# Substitutions in a nanobody directed at a bacterial 8-oxo-dGTP diphosphatase

The surface that this nanobody (VHH) covers on its target, a bacterial 8-oxo-dGTP diphosphatase, consists of a helical segment and the loops around it. It is rich in glutamate, with a few basic side chains, small hydrophobic patches and stretches of accessible backbone. All structures, and the effect of every sequence change, are computed predictions rather than measurements.

Target sequence: MVAAVAERDGRFLLCRRPAHKRHGGLWEFPGGKLEPGESPQDAARRELAEELGVEVLACGEALYAIEDPGSPFVIEFHRVAFAGEPVCLEHAALAWVDVLEMLRLELAPGDRRFAEVLRGEGL

Starting nanobody sequence: QVQLQESGGGLVQAGGSLRLSCVASGRIFISTPVVWFRQAPGKERKFVAAIVREQTNYAESVKGRFTISRDNAKNTVHLQMNSLKPEDTAVYYCHSRDSDTDVRYWGKGTQVTVSS

This is the structural model for those sequences.
């Protein structure tokens, strides 16, 4: 799975899952599962187009990888850049938050682990 | 199973307009994101516009020139392309994802060629 880490001026894009979905109401970095033969870059490009209606301009290597609790999947967090303003096409809400604000959100478990890593780096 | 079919492509002079359509069979577009991508020869597939319900967004390069809309009665999504430029030349693909099953569908594409 890929999670897109978009940062602007020390703030990160977080998105809230719809209430009716698995982990509904929890906040996450936008992303999803890779399709067969898909690179993480192509997956991030596709997922952000579907979820936020944005064009990914750059996607880096994985910053961090974790096993998703209760899931057979590994989540890779990749830095991405995109132009324009995201729109919630699938999510209930979005926010640009610094790391302290991020940690106060009700985060999905894997995303919380990554947020703790970001905090540990003094960001 | 969803099947997607694009139409409306063609050859047009710069400054002209085209209207693309994406017709779905087997599923209603209302709550499913529909995304237009385009791909020029030798280039990567790039985002153009997206719609779900009444929310829309656009790539910066097409804002103000392209309008995405839906006709739920005909299960069709349209892309109105105005003020076309040679750099808009590409194959345009309609894409959708079933958010419950995560199955993805791609149309075969429709060619748009903008001559100077």
């Amino acid at each position: 799975m890929v999670a897109a880490v978009a940062e602007r001026d020390g703030r990160f894009l977080l998105c809230r899952r719809p209430a009716h979905k698995r982990h509904g109401g929890l906040w996450e970095f936008p992303g999803g599962k890779l399709e067969p033969g898909e690179s993480p870059q192509d997956a991030a490009r596709r997922e952000l187009a579907e979820e936020l209606g944005v064009e990914v301009l750059a996607c880096g290597e994985a910053l961090y990888a974790i096993e998703d609790p209760g899931s057979p999947f590994v989540i890779e967090f990749h830095r991405v850049a995109f132009a324009g303003e995201p729109v919630c096409l699938e999510h209930a809400a979005l926010a640009w938050v610094d790391v302290l604000e991020m940690l106060r959100l009700e985060l999905a478990p894997g995303d919380r682990r990554f947020a703790e890593v970001l905090r540990g780096e003094g960001l | 199973q969803v099947q997607l079919q694009e139409s409306g492509g063609g050859l047009v002079q710069a400054g002209g307009s085209l209207r693309l359509s994406c017709v779905a069979s087997g599923r209603i577009f209302i709550s499913t994101p529909v995304v237009w991508f385009r791909q020029a020869p030798g280039k990567e597939r790039k985002f153009v516009a997206a719609i779900v319900r009444e929310q829309t967004n656009y790539a910066e390069s097409v804002k103000g020139r392209f309008t995405i809309s839906r006709d739920n009665a005909k299960n069709t999504v349209h892309l109105q392309m105005n003020s076309l430029k040679p750099e808009d030349t590409a194959v345009y693909y309609c894409h959708s994802r079933d958010s419950d099953t995560d199955v993805r569908y791609w149309g075969k594409g429709t060619q748009v060629t903008v001559s100077s």

Residues are numbered sequentially along each chain, not by an antibody scheme. In the starting design, Arg97 and Arg104 of CDR3 pair with target glutamates, while CDR2 lies against target Gly53, Val87 and Leu89. The framework also takes part: Phe37 and Phe47 rest on target Ala49, and Glu44 forms a salt bridge with target Arg45. Each variant is built on, and compared with, the best design so far, called the incumbent.

## R104E

With R104E, computed binding goes down sharply. Arg104 in CDR3 forms salt bridges with target Glu35, Glu47 and Glu50, despite lying close to the target's Arg46. The glutamate variant cannot be placed on the target with confidence, so its contacts are unknown. A likely cause is that the charge reversal turns attraction to this acidic cluster into repulsion.

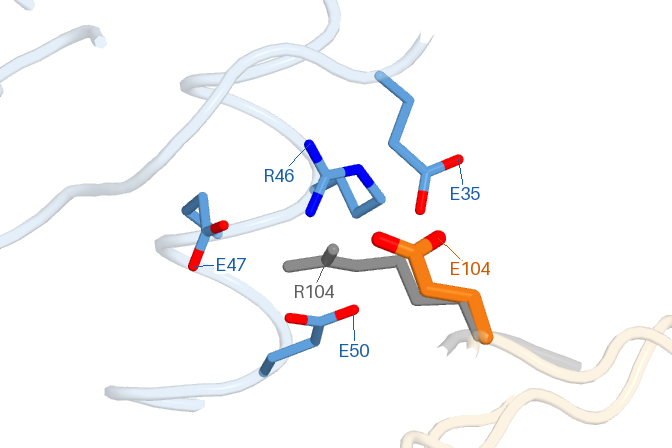
R104E, laid onto the earlier design's pose, with the old side chain in gray, the new one in orange and target Glu35, Arg46, Glu47 and Glu50 in blue. These views use one predicted model apiece and draw its polar contacts as dashes; some don't hold up in repeat predictions, and the text doesn't count them.

## R104W

The R104W variant is expected to be a weaker binder than the starting design. Tryptophan lies against target Glu50 but has no charge with which to replace the arginine's salt bridges. The effect spreads to binder Arg97, which loses its own bridges to target Glu47 and Glu50. Aromatic bulk appears to be a poor match for this polar patch.

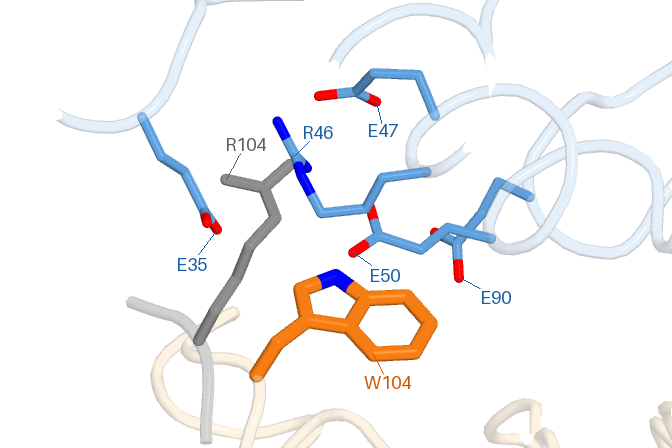
R104W beside target Glu35, Arg46, Glu47, Glu50 and Glu90.

## V52R

The modelled interface improves with V52R, and this variant becomes the incumbent. Val52 in CDR2 makes only a packing contact with target Leu89. Arginine keeps that contact and adds a hydrogen bond to the backbone of the same residue. The gain plausibly comes from combining an aliphatic stem, suited to leucine, with a tip that donates hydrogen bonds and carries a charge complementary to the acidic surroundings.

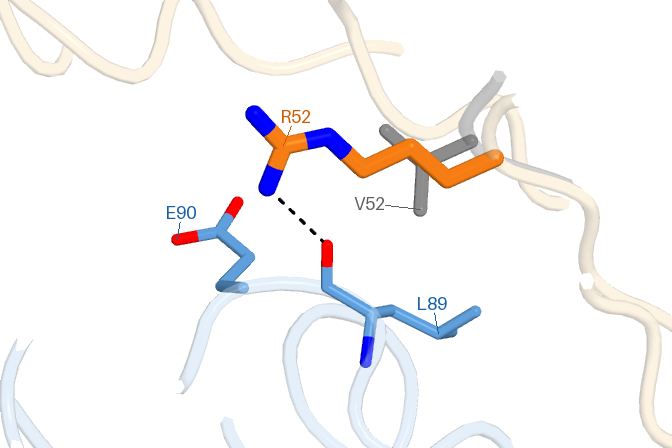
V52R next to target Leu89 and Glu90.

## D102E/R104T

Computed binding is essentially unchanged by D102E/R104T, and the pair is not kept. At CDR3 position 102, the salt bridge moves from target Lys21 to target Lys33. Thr104 gives up the arginine's salt bridges but still touches target Glu35 and hydrogen-bonds to it, while binder His95 gains contact with target Arg46. The new interactions may offset the lost ones, although the effects of the two substitutions cannot be separated.

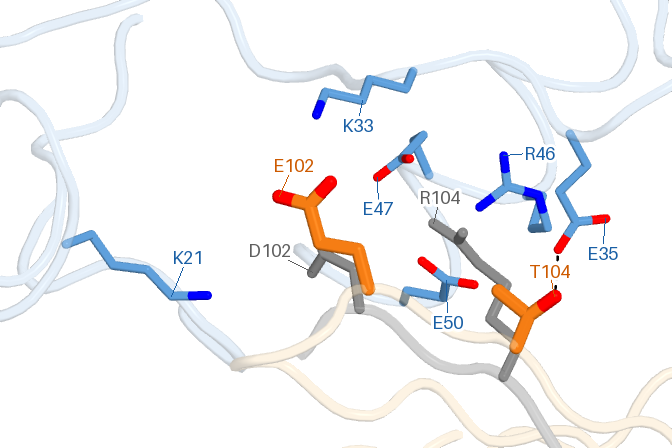
D102E/R104T with target Lys21, Lys33, Glu35, Arg46, Glu47 and Glu50.

## Y58L

Y58L leaves the modelled interface about as good as before, so the incumbent stands. Tyr58 in CDR2 only grazes target Gly53, and leucine makes no consistent contact with the target. The aromatic ring seems to contribute little to the interface.

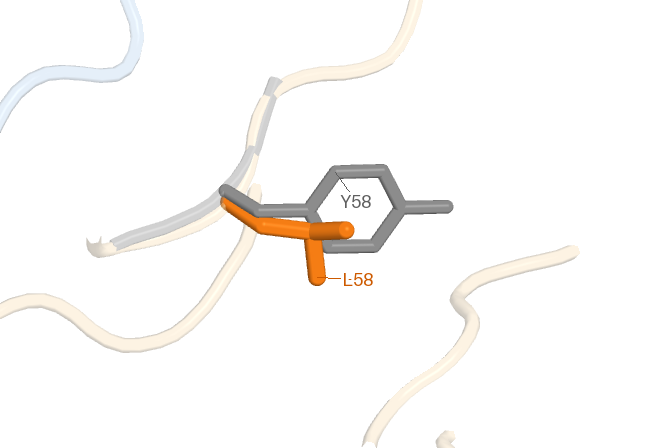
Y58L, with no target residue near enough to be drawn.

## R104K

The modelled interface deteriorates with R104K. Lysine preserves the positive charge but loses the salt bridges to target Glu35, Glu47 and Glu50, and it remains against the like-charged target Arg46. Charge alone therefore seems insufficient here. The broad guanidinium group of arginine can span several carboxylates more readily than the compact amine of lysine.

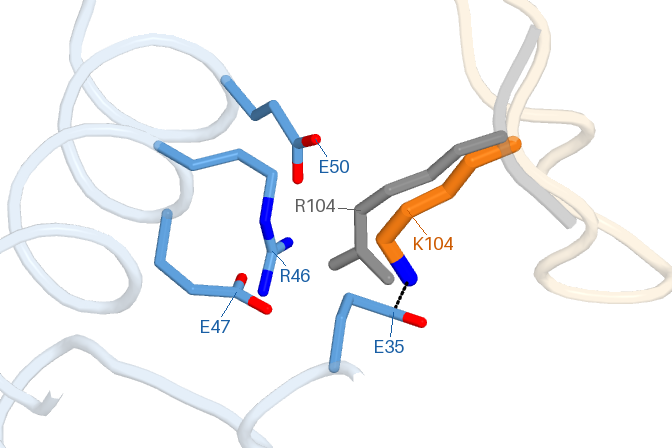
R104K among target Glu35, Arg46, Glu47 and Glu50.

## A50S/D102E

The A50S/D102E variant is expected to be a much weaker binder than the incumbent. Ala50 in CDR2 brushes target Ala49, Gly53 and Leu89, whereas serine retains only the light contact with the glycine. Glu102 keeps the aspartate's salt bridge to target Lys21. Elsewhere, packing is lost between binder Pro33 and target Glu90, and between binder Arg104 and target Glu35.

A hydroxyl at position 50 may disturb the seating of the nanobody, since D102E is tolerated alongside R104T. Neither substitution is tested alone, however, so the cause remains uncertain.

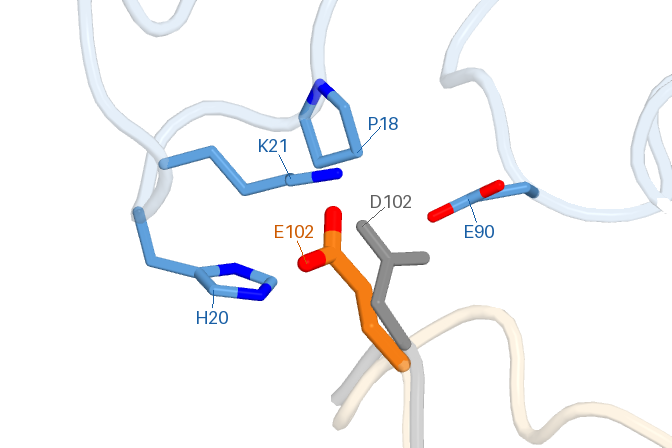
D102E, with the old binder laid onto the new pose, near target Pro18, His20, Lys21 and Glu90.

## D102Y

With D102Y, computed binding stays about level, and the substitution is not carried forward. The salt bridge from Asp102 to target Lys21 gives way to glancing contacts between the tyrosine and target Arg17 and Lys21. Meanwhile, target Glu90 gains a salt bridge from binder Arg52 and a hydrogen bond from binder Ser99, and binder Arg97 is no longer close to target Arg46. These shifts may compensate, or the original bridge may matter little.

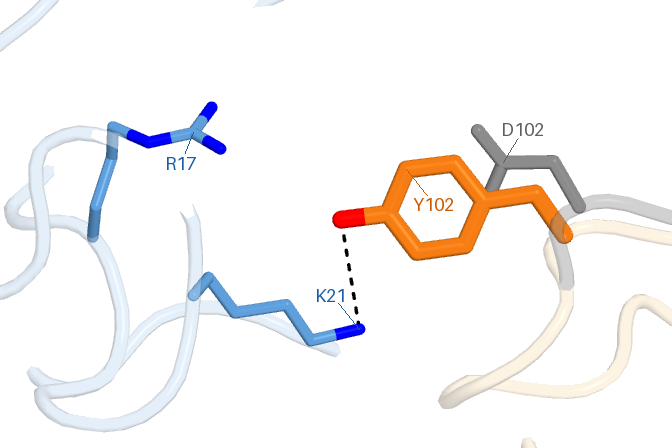
D102Y beside target Arg17 and Lys21.

## A59I

Computed binding goes down with A59I. Ala59 in CDR2 scarcely reaches target Glu55, and the larger isoleucine packs against it. The added contact does not explain the decline, though a branched, nonpolar side chain may sit poorly beside a carboxylate.

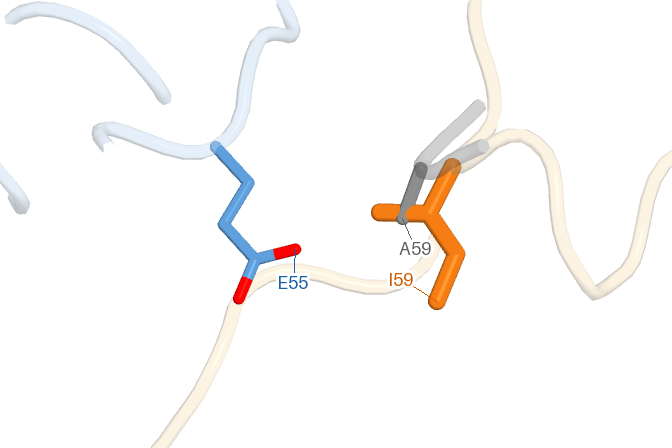
A59I next to target Glu55.

## R52D

R52D makes the modelled interface deteriorate severely. Aspartate still touches target Leu89, but the hydrogen bond to its backbone disappears, and binder Pro33 loses contact with target Glu90. Valine also lacks that hydrogen bond, so the size of the loss suggests a further penalty, probably from placing a negative charge near target Glu90.

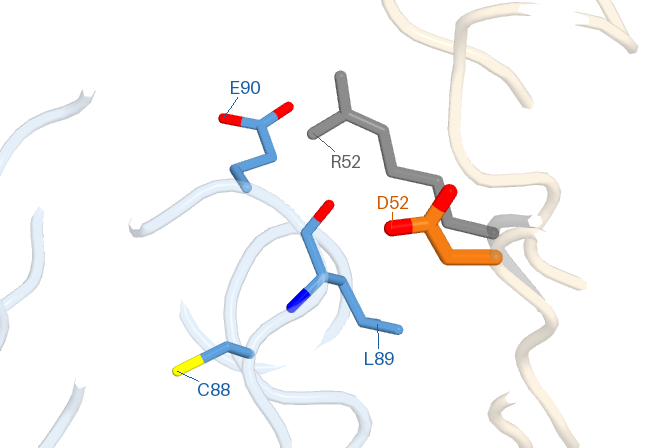
R52D with target Cys88, Leu89 and Glu90.

## Q55K/R97K

The Q55K/R97K variant is expected to be a stronger binder, and both substitutions join V52R in the incumbent. In CDR2, Lys55 keeps the glutamine's contact with target Val87 and adds a hydrogen bond to the backbone of target Cys88. In CDR3, Arg97 of the outgoing incumbent pairs with target Glu47, Glu50, Glu51 and Glu90, but also lies near the positive charges of target Lys21 and Arg46. Lys97 retains only the bridges to target Glu50 and Glu90 and avoids those like charges.

The benefit could come from the new backbone bond, from reduced repulsion or from both, as no variant separates the substitutions.

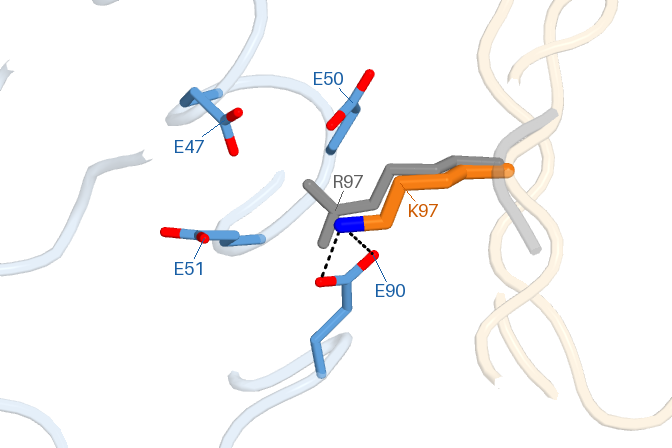
R97K among target Glu47, Glu50, Glu51 and Glu90.

## N57F

Computed binding goes down steeply with N57F. Asn57 in CDR2 hydrogen-bonds to the backbone of target Leu52, Gly53 and Glu85, and it fits against target Gly53 and Val87. Its small amide thus links separate stretches of the target chain. No reliable binding arrangement emerges for the variant, probably because phenylalanine is bulkier and its ring cannot supply these bonds.

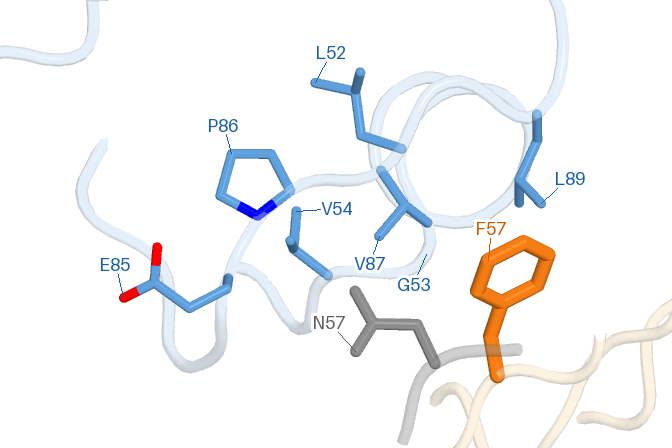
N57F with target Leu52, Gly53, Glu85, Val87 and their neighbors.

## N57F/S99E

The N57F/S99E variant is expected to be a far weaker binder than the incumbent. Besides removing the Asn57 amide, it alters Ser99 in CDR3, which makes a backbone hydrogen bond with target Lys21. The position of the nanobody is again too uncertain for contacts to be assigned. N57F alone produces a large loss, so the result shows only that S99E does not rescue it.

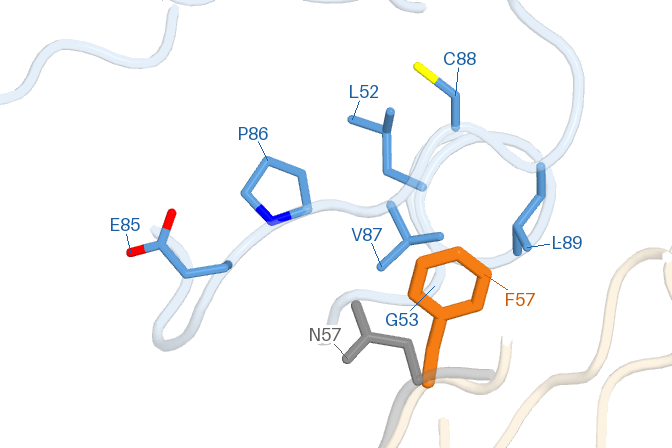
N57F in the double variant, laid onto the earlier design's pose, near target Leu52, Gly53, Glu85 and Val87.

## N57Y

With N57Y, the modelled interface deteriorates greatly. The backbone hydrogen bonds of Asn57 have no identifiable replacement, because the complex cannot be modelled with confidence. Tyrosine does carry a polar group, but a hydroxyl at the far end of a rigid ring is unlikely to reach the partners of a short amide.

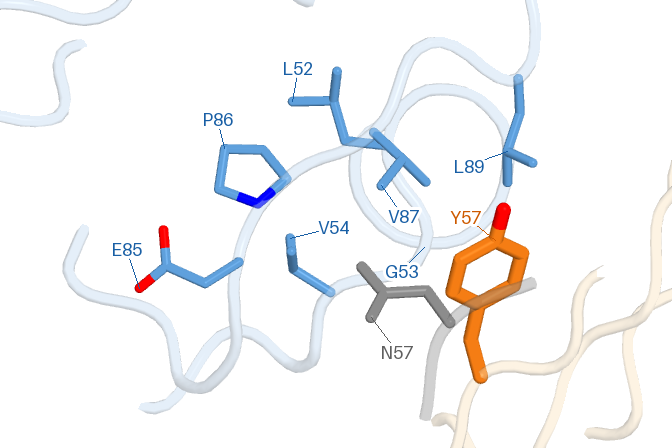
N57Y beside target Leu52, Gly53, Val54, Glu85 and Val87.

## P33I

Computed binding goes up with P33I, which is added to the incumbent. Pro33 in CDR1 rests on target Glu90, and isoleucine extends that contact to target Glu50. Binder Val35 and Lys97 also gain packing against target Glu50. Glutamate has a nonpolar stem beneath its charged tip, and a closer fit around these stems may account for the gain. It apparently outweighs a new like-charge approach between binder Asp102 and target Glu90.

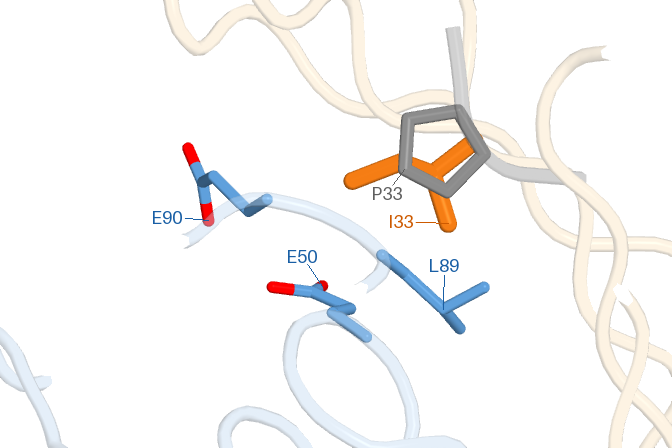
P33I with target Glu50, Leu89 and Glu90.

## I33F/K97Y

The modelled interface deteriorates with I33F/K97Y. Phe33 keeps the contacts with target Glu50 and Glu90 and also reaches target Leu89. Tyr97 still lies against target Glu50, but the lysine's salt bridges to target Glu50 and Glu90 are gone. Binder Asp102 loses both its bridge to target Lys21 and its proximity to target Glu90, while binder Arg104 gains packing on target Glu35. The extra packing seems not to repay the lost charge pairs, although neither substitution can be blamed individually.

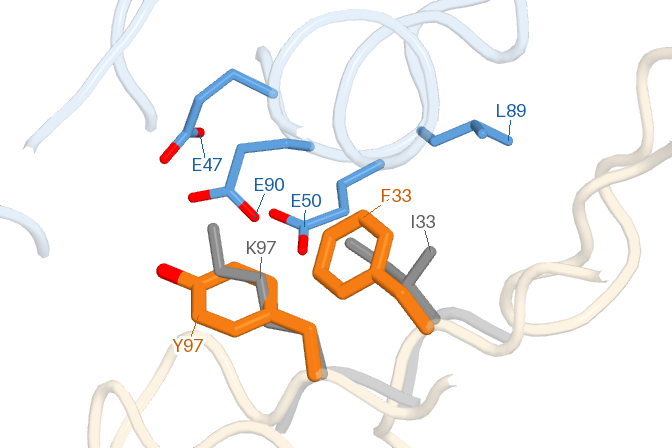
I33F/K97Y near target Glu47, Glu50, Leu89 and Glu90.

## A59H

The A59H variant is expected to bind about as well as the incumbent, which stays in place. Histidine turns the alanine's marginal contact with target Glu55 into a packing contact, as isoleucine does. Its flat, polar ring may be easier to accommodate than isoleucine, but neither substitution benefits from reaching this glutamate.

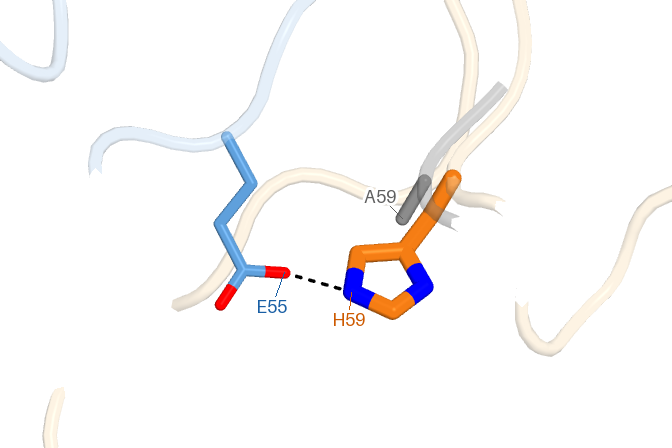
A59H next to target Glu55.

## N57H

N57H sends computed binding down by a wide margin. Histidine preserves the packing on target Gly53 and Val87 and the hydrogen bond to the backbone of target Glu85. The bonds to target Leu52 and Gly53 are lost, however, and binder Lys55 no longer rests on target Val87. Together with the phenylalanine and tyrosine results, this suggests that the site depends on the size and hydrogen-bonding geometry of asparagine.

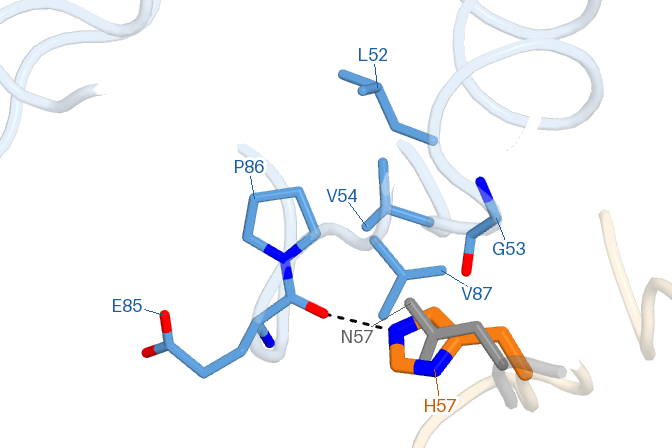
N57H with target Leu52, Gly53, Val54, Glu85, Pro86 and Val87.

## V35P

The V35P variant is expected to be a weaker binder and is not kept. Val35 in CDR1 contacts target Ala49 and Glu50, whereas proline touches only the glutamate. Binder Ile33 gains contact with target Leu89, evidently without making up the difference. Proline also lacks a backbone amide hydrogen and may disturb the local structure of the nanobody.

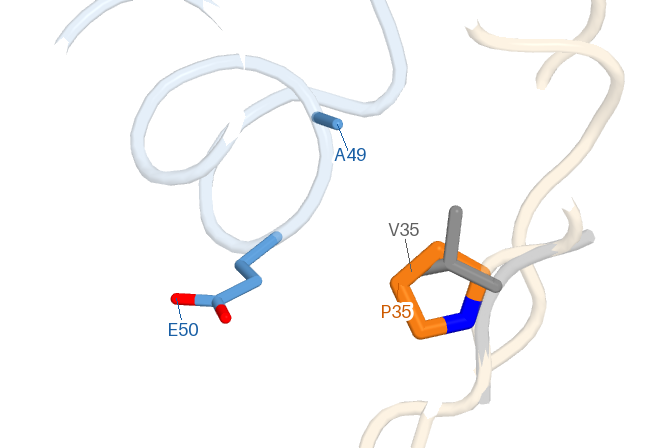
V35P beside target Ala49 and Glu50.

## P33I/V52R/Q55K/R97K

The best design overall carries P33I/V52R/Q55K/R97K. It is expected to be a much stronger binder than the starting nanobody, and its interface is predicted with confidence.

Final nanobody sequence: QVQLQESGGGLVQAGGSLRLSCVASGRIFISTIVVWFRQAPGKERKFVAAIRREKTNYAESVKGRFTISRDNAKNTVHLQMNSLKPEDTAVYYCHSKDSDTDVRYWGKGTQVTVSS

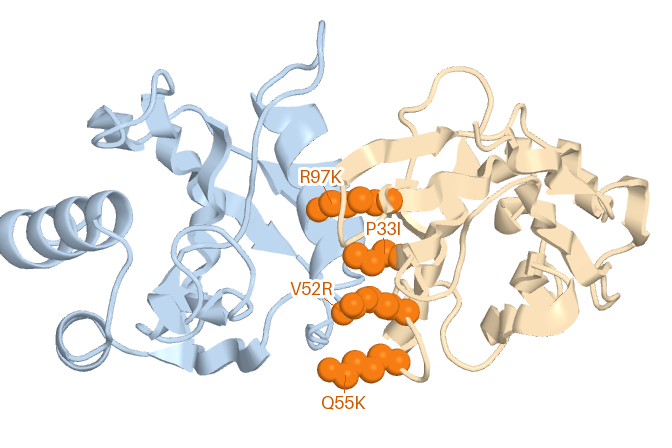
The whole final complex, with the target in pale blue, the binder in pale orange and the side chains changed by P33I/V52R/Q55K/R97K as orange spheres.

## What this target wants from a binder

The predictions favor a CDR2 that hydrogen-bonds to the target's backbone while packing on the neighboring side chains. Binder Asn57 is central, since every replacement tried causes a large loss. Long, basic side chains suit the nearby positions: Arg52 engages target Leu89, and Lys55, assessed only together with Lys97, engages target Val87 and Cys88.

Over the target's glutamates, the predictions favor positive charge in CDR3, with attention to shape. Arginine is preferred to lysine at binder position 104, while lysine serves at position 97. Branched aliphatic side chains in CDR1, Ile33 and Val35, complete the packing around target Ala49, Glu50 and Glu90. Binder Phe37, Glu44, Phe47, Glu60 and His95 also make contacts, but their importance is untested. Positions 58 and 102 tolerate some change without benefit.

The changes to avoid, according to the predictions, are acidic side chains at binder positions 52 and 104, rings at 57, tryptophan at 104, proline at 35 and isoleucine at 59, along with the pairs A50S/D102E and I33F/K97Y. On this surface, added bulk appears to help only where it leaves the backbone hydrogen bonds and the main charge pairs intact.